A helical surface that mixes greasy and charged side chains poses a chemical problem: a binder has to cover the nonpolar parts without stranding polar groups away from water. The surface here belongs to a CDI immunity protein domain-containing protein from Bacillales, and the binder is a nanobody.

Target sequence: MRSKLQEKDLLEQIHFPVIAFFNTVPSSNFMRTVEQMSVGIGTGINAVDCSFPDDVEEDEEKFDGVRFSVHDEEVILNYVTFYYYLNLACKNYVDAFPDDRNELENYLSSIRKRYLH

Starting nanobody: EVQLVESGGGLVQPGGSLRLSCAASGGTISDYIMGWFRQAPGKEREFVAAIFTGNGNPAYADSVKGRFTISADNSKNTAYLQMNSLKPEDTAVYYCAKDSSVFGDDWGQGTLVTVSS

Co-folded model of the target and the binder:
């Protein structure tokens, strides 16, 4: 199965933790991962992590956007940039699992409404 | 159902400028992400730029940063792509999209941009 994101998809080199995250999430967990994003819940798997502002504890530094990390490297994306990578990963997932398209489109709509308004 | 019509393409010399328009009807672009994509002959369609029309936050592909500017006029229900310092590598058919059209559902005819001496 094709990777969800490739290096050619990067808008900036420092965004490579986003590739690491989406390509590490197993296809069997992908829908659940996106569903969690639609309600503001991040995912950590092995050395990769995706965190939303509501995931942080009260005593942690507040951030605006979506944080992706792999090992010691992290990037915080604005929501438009996050949505670009998410849509592309979803497209490549749906190419392999077309029956999930409608449910995934619903999660993307929820994500847009939650983070871009 | 929204209909999107791209316009503004043409033949221009390297270093020149063009402004593309994406006029929407049958639905609003307000509070949605609007995006521009392009496809050169023999290549896959690639992301160029996106903007959240609610607050004007943009994202750009690395190859166009500093040269292209995406904008939107909600009162005219139209998104724009200002292309400056054009290069032969920018030659492509340019398509606009609203939200999840990244899935490749409904690509119109686009508008052809040719950059040649």
């Amino acid at each position: 199965m094709r990777s969800k994101l490739q290096e050619k998809d990067l808008l900036e080199q420092i965004h490579f933790p986003v590739i690491a995250f989406f390509n590490t999430v197993p296809s069997s967990n992908f829908m659940r991962t996106v569903e969690q994003m639609s309600v503001g819940i991040g995912t950590g798997i092995n050395a990769v992590d995706c965190s939303f502002p509501d995931d942080v504890e009260e005593d942690e530094e507040k951030f605006d956007g979506v944080r992706f990390s792999v090992h010691d490297e992290e990037v915080i994306l604005n929501y438009v940039t996050f949505y670009y990578y998410l849509n592309l990963a979803c497209k490549n997932y749906v190419d392999a699992f077309p029956d999930d398209r409608n449910e995934l489109e619903n999660y993307l709509s929820s994500i847009r409404k939650r983070y871009l308004h | 159902e929204v209909q999107l019509v791209e316009s503004g393409g043409g033949l221009v010399q390297p270093g020149g400028s063009l402004r593309l328009s994406c006029a929407a009807s049958g639905g609003t672009i307000s509070d949605y992400i609007m995006g521009w994509f392009r496809q050169a002959p023999g290549k896959e369609r690639e992301f160029v730029a996106a903007i959240f029309t609610g607050n004007g936050n943009p994202a750009y592909a690395d190859s166009v940063k500093g040269r292209f500017t995406i904008s939107a006029d909600n009162s005219k229900n139209t998104a724009y792509l200002q292309m400056n310092s054009l290069k032969p590598e920018d030659t492509a058919v340019y398509y606009c999209a609203k939200d999840s059209s990244v899935f490749g559902d409904d690509w119109g005819q686009g508008t052809l941009v040719t950059v040649s001496s």

Residues are numbered sequentially along each chain, without an antibody numbering scheme. Every structure and every verdict on binding comes from computation, not measurement. Each variant is built on, and compared with, the best design so far, called the reference.

## Lysine at 103

Q: What does F103K do in CDR3?

A: The variant is predicted to bind worse. The binder's Phe103 packs against the target's Cys90, Lys91, Glu105 and Leu108, whereas the lysine variant has no reliable pose. A flexible, charged chain is probably a poor substitute for a ring here.

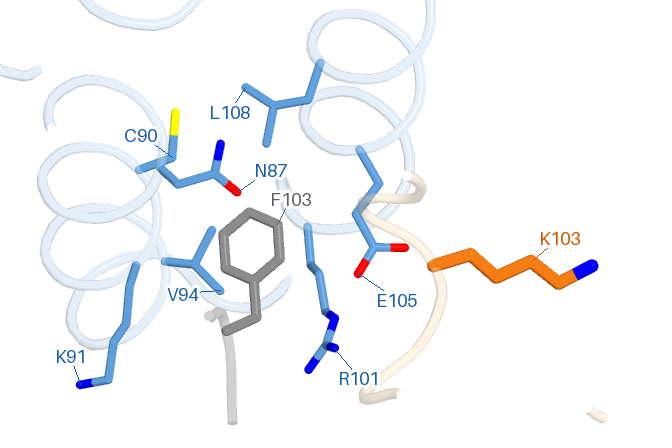
F103K, laid onto the earlier design's pose, near target Cys90, Lys91, Glu105 and Leu108, with the old side chain gray, the new one orange and target residues blue. These views use one predicted model apiece and draw its polar contacts as dashes; the text goes by what most predictions agree on, which may be fewer bonds.

## Glutamate at 57

Q: How does N57E in CDR2 fare?

A: The modelled interaction gets stronger. Asn57 only grazes the target's Val80, while Glu57 packs against Val80 and Asn78 and hydrogen-bonds to the latter. Its extra reach may be what helps. This variant becomes the reference.

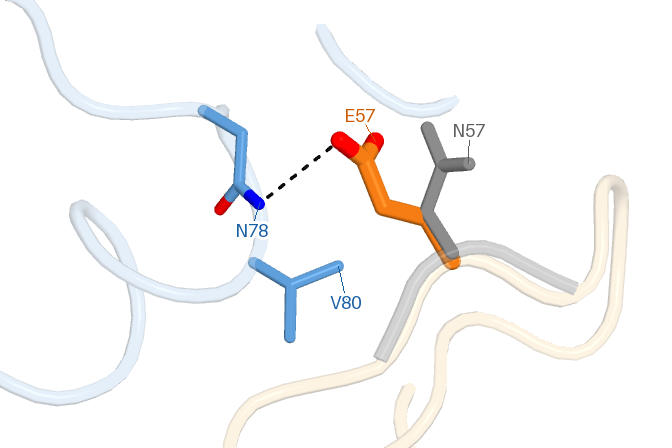
N57E beside target Asn78 and Val80.

## Positions 57 and 105

Q: What happens when E57N is paired with D105A in CDR3?

A: Predicted binding is far worse. The pair removes the glutamate touching target Asn78 and Val80, along with the salt bridge from binder Asp105 to target Arg101. No trustworthy pose emerges, and the alanine's share of the loss is not isolated.

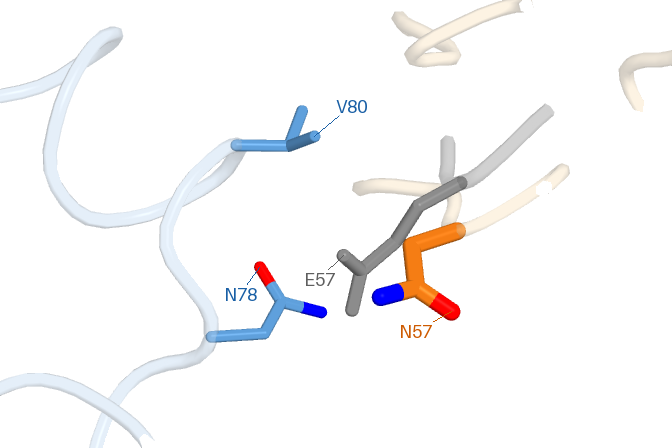
E57N with target Asn78 and Val80.

## Positions 52 and 58

Q: What comes of F52N and P58T, both in CDR2?

A: Together they are computed to be favorable, and both carry forward. Phe52 packs on the target's Leu116 and His117, where Asn52 only brushes Leu116 and Val80. Thr58 makes a backbone hydrogen bond to target Asn78, plausibly helped by losing proline's constraint.

Elsewhere, binder Val102 engages target Asn87 and Lys91, while Asp31 and Tyr32 leave target Arg112 and Glu57 loses its hydrogen bond. Neither mutation can take the credit alone.

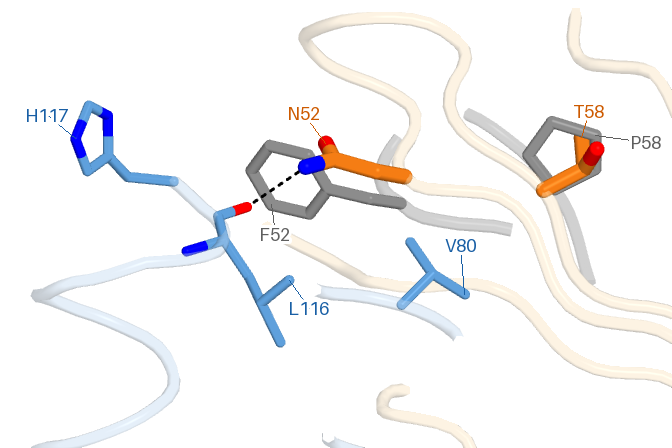
F52N and P58T with target Val80, Leu116 and His117.

## Positions 31 and 99

Q: Do D31N in CDR1 and D99E in CDR3 make a difference?

A: Predicted binding stays about level, so the reference stands. Asn31 skims the target's Leu116 and His117, where Asp31 has no steady partner. Glu99 keeps the aspartate's salt bridge to target Arg112 and adds a hydrogen bond to His117. Meanwhile binder Ile33 slips off target Tyr83, perhaps offsetting any gain.

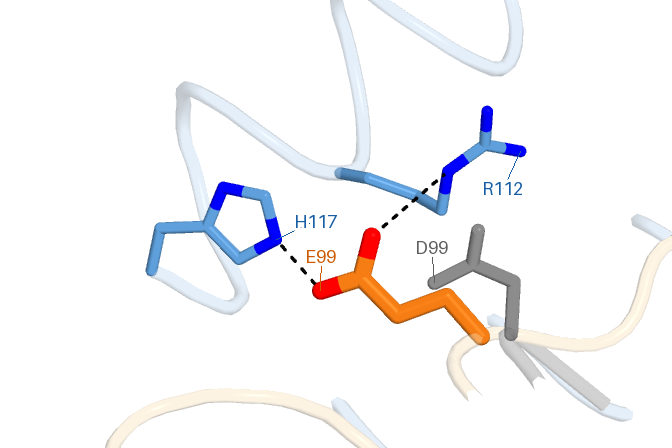
D99E with target Arg112 and His117.

## Aspartate at 50

Q: What is the effect of A50D in CDR2?

A: It weakens the modelled interaction. Both side chains make only glancing contact with the target's Val80, so the new charge probably sits by a nonpolar group without compensation. Binder Thr58 and Val102 also lose backbone hydrogen bonds, although Asp31 and Ser100 gain others.

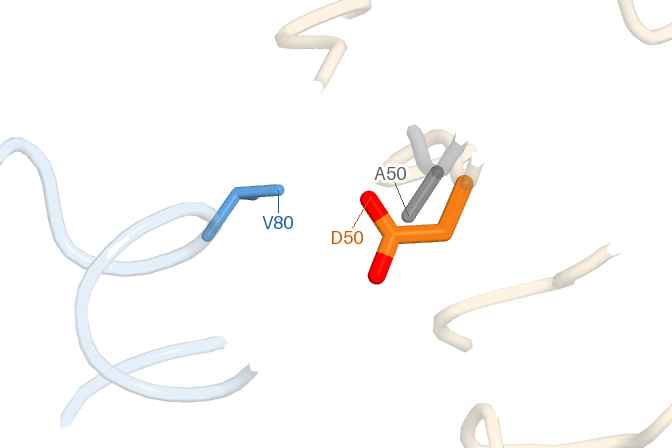
A50D beside target Val80.

## Positions 33 and 103

Q: How do I33L in CDR1 and F103W in CDR3 perform?

A: This variant is predicted to bind better and becomes the reference. Leu33 keeps the isoleucine's contact with target Tyr83 but trades Leu116 for Val80. Trp103, like the phenylalanine, lies against target Lys91, Val94, Arg101, Leu104, Glu105 and Leu108.

It also hydrogen-bonds to target Asn87, as binder Val102 loses its own bond there. An indole offers both a broad face and a hydrogen-bond donor, which may suit this patch, though the gain belongs to the pair.

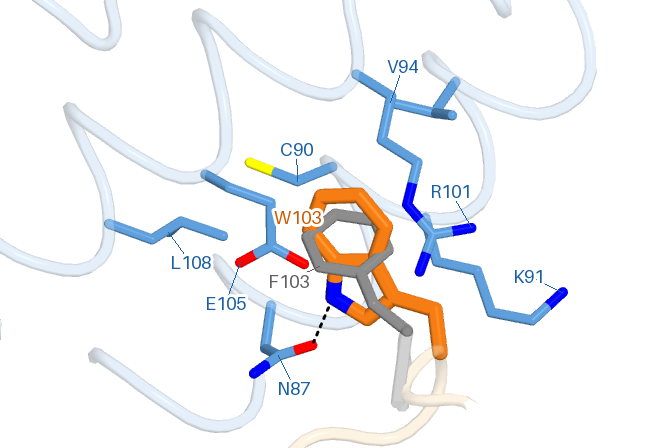
F103W among target Asn87, Lys91, Val94, Arg101, Glu105 and Leu108.

## Positions 33 and 52

Q: What about L33V in CDR1 with N52D in CDR2?

A: The combination is computed to be unfavorable. The shorter Val33 keeps target Tyr83 but exchanges Val80 for Leu116. Asp52 packs on Leu116 and bonds to the backbone of His117, both target residues that Asn52 only skims. New salt bridges appear elsewhere, but binder Trp103 loses target Leu104 and Glu105. Either mutation could be responsible.

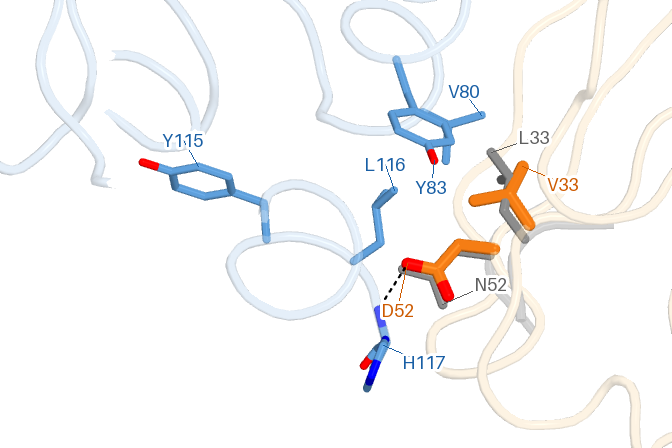
L33V and N52D near target Val80, Tyr83, Tyr115, Leu116 and His117.

## Methionine at 52

Q: How does N52M play out in CDR2?

A: The modelled interaction gets much weaker. Met52 packs against the target's Val80, Leu116 and His117, which Asn52 touches only lightly. That looks like a sensible hydrophobic match, and the contacts do not explain the drop.

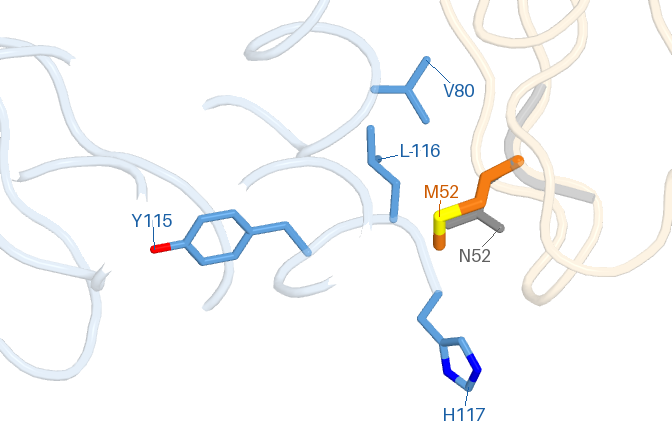
N52M near target Val80, Tyr115, Leu116 and His117.

## Phenylalanine at 101

Q: What follows from S101F in CDR3?

A: Predicted binding improves, and Phe101 joins the reference. The serine hardly reaches the target's Asn87, whereas the new ring packs on target Tyr83, probably covering exposed aromatic surface. Binder Tyr32 and Asp99 also pick up target His117, and Trp103 settles against Asn87.

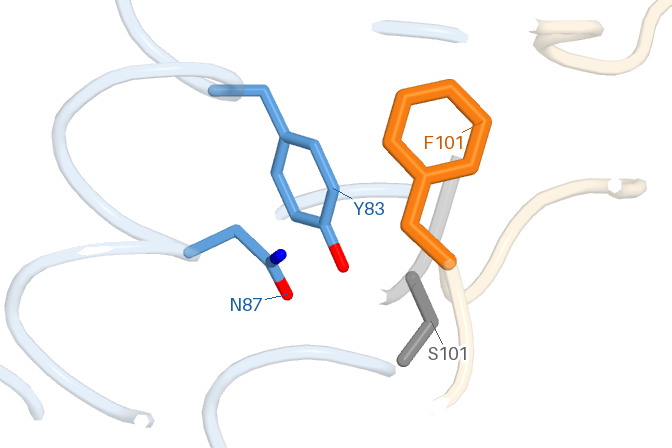
S101F with target Tyr83 and Asn87.

## Positions 32 and 52

Q: What happens with Y32F in CDR1 alongside N52D in CDR2?

A: The variant is predicted to bind worse. Tyr32 rests on the target's His117, but Phe32 finds no lasting partner. Asp52 packs on target Leu116 without the hydrogen bond that Asn52 now makes to its backbone. Aspartate lacks the amide's donor group, which may matter, but the two mutations cannot be separated.

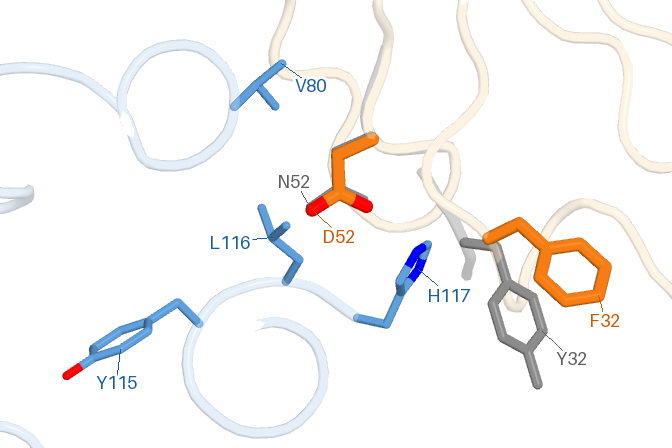
N52D and Y32F near target Val80, Tyr115, Leu116 and His117.

## Alanine at 33

Q: Where does L33A in CDR1 leave the design?

A: It is computed to be unfavorable. Leu33 covers the target's Val80 and Tyr83, while Ala33 merely grazes Leu116, and binder Ala59 loses Val80 too. A methyl group seems too small for this space, consistent with the earlier valine variant.

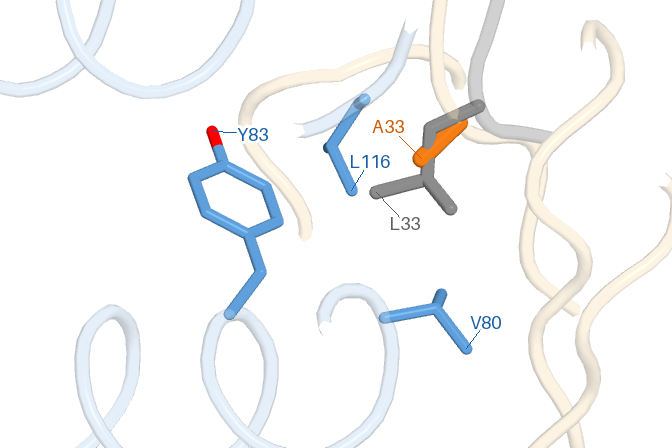
L33A near target Val80, Tyr83 and Leu116.

## Lysine at 32

Q: What does Y32K do in CDR1?

A: The modelled interaction weakens. Lys32 has no stable target contact to replace the tyrosine's packing on His117, and binder Asp99 loses its hydrogen bond to that histidine. The Phe32 variant shows the same losses, suggesting that tyrosine specifically helps organize this corner.

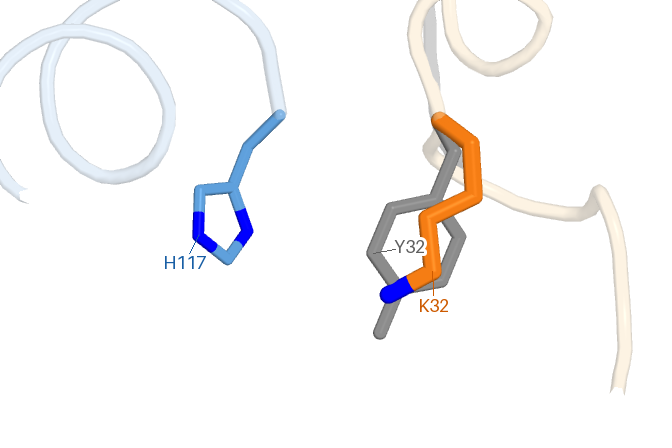
Y32K beside target His117.

## Positions 99 and 101

Q: How do D99Y and F101T in CDR3 compare with the reference?

A: Computed binding is about the same, and neither is kept. Tyr99 gives up the aspartate's links to target Arg112 and His117 and packs on Tyr83 and Asn87 instead. Thr101 loses the phenylalanine's hold on target Tyr83. One ring may be standing in for the other.

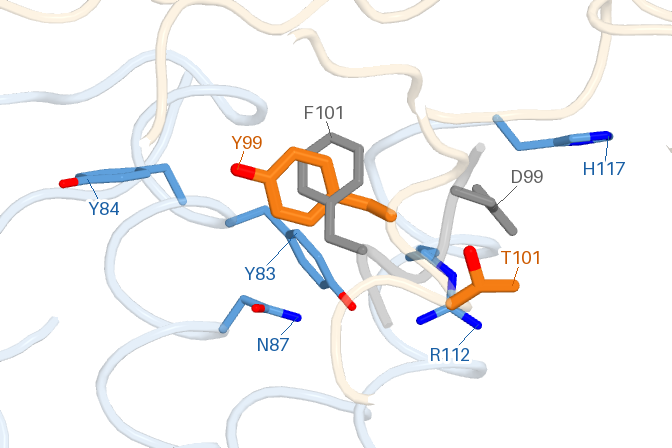
D99Y and F101T with target Tyr83, Tyr84, Asn87, Arg112 and His117.

## Tyrosine at 101

Q: What is the result of F101Y in CDR3?

A: Predicted binding is worse. Tyr101 keeps the contact with target Tyr83 and adds Tyr84, while binder Val102 takes over the packing on target Asn87 from Trp103. The hydroxyl may nudge the loop, but these contacts give no clear cause.

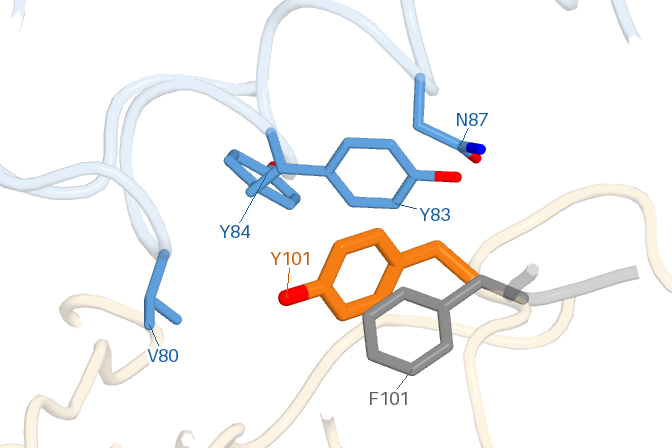
F101Y near target Val80, Tyr83, Tyr84 and Asn87.

## Arginine at 100

Q: How does S100R in CDR3 fare?

A: The modelled interaction is essentially unchanged, so the serine stays. Arg100 forms a salt bridge with the target's Glu105, and its backbone hydrogen bond moves from target Tyr83 to Asn87. Binder Trp103 loses its contacts with Asn87, possibly cancelling the benefit.

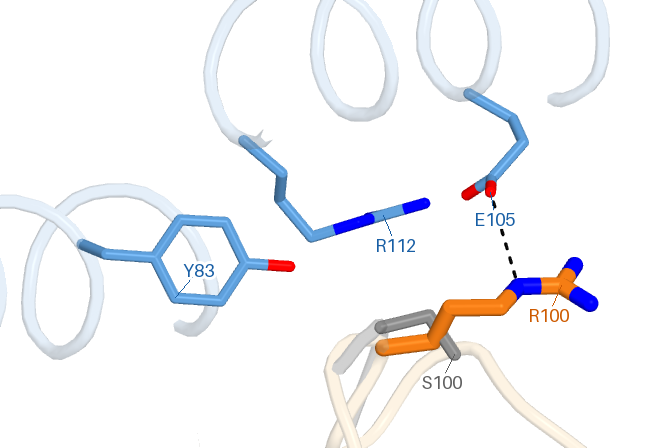
S100R with target Tyr83, Glu105 and Arg112.

## What the predictions favor

The best design overall carries I33L, F52N, N57E, P58T, S101F and F103W. It has a confident modelled interface and is predicted to bind far better than the starting nanobody.

Final nanobody: EVQLVESGGGLVQPGGSLRLSCAASGGTISDYLMGWFRQAPGKEREFVAAINTGNGETAYADSVKGRFTISADNSKNTAYLQMNSLKPEDTAVYYCAKDSFVWGDDWGQGTLVTVSS

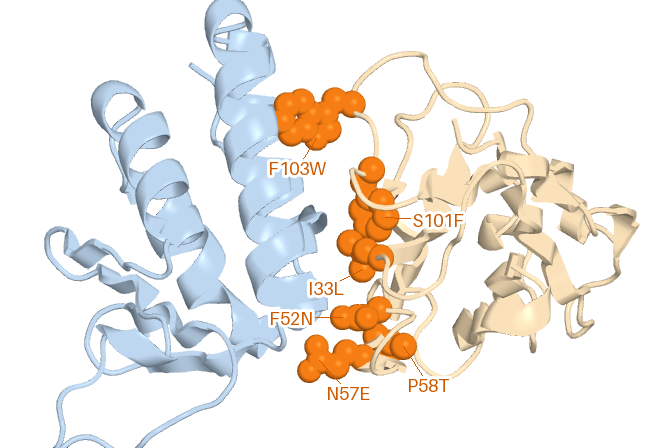
The whole final complex, with the target pale blue, the binder pale orange and side chains that differ from the start as orange spheres.

The predictions favor a large aromatic at binder position 103, with tryptophan spanning the target's helical patch from Asn87 to Leu108. They also favor nonpolar cover for target Val80 and Tyr83, supplied by Leu33 and Phe101.

Around these, the preferred side chains are more polar. Binder Glu57 and Thr58 meet target Asn78, Asn52 bonds to the backbone of target Leu116, and Tyr32 rests on target His117. Binder Asp99 pairs with target Arg112, although variants that replace it score no worse in the models. In the framework, Phe47 packs on target Leu11 and Tyr84 and Lys65 pairs with target Glu12, though neither is varied here.

On the binder, the models argue against lysine at 32 or 103, aspartate at 50, methionine at 52, alanine at 33 and tyrosine at 101. Aspartate at 52 is also suspect, though it appears only alongside other mutations. An added contact or salt bridge does not by itself improve predicted binding, so check what its neighbours give up.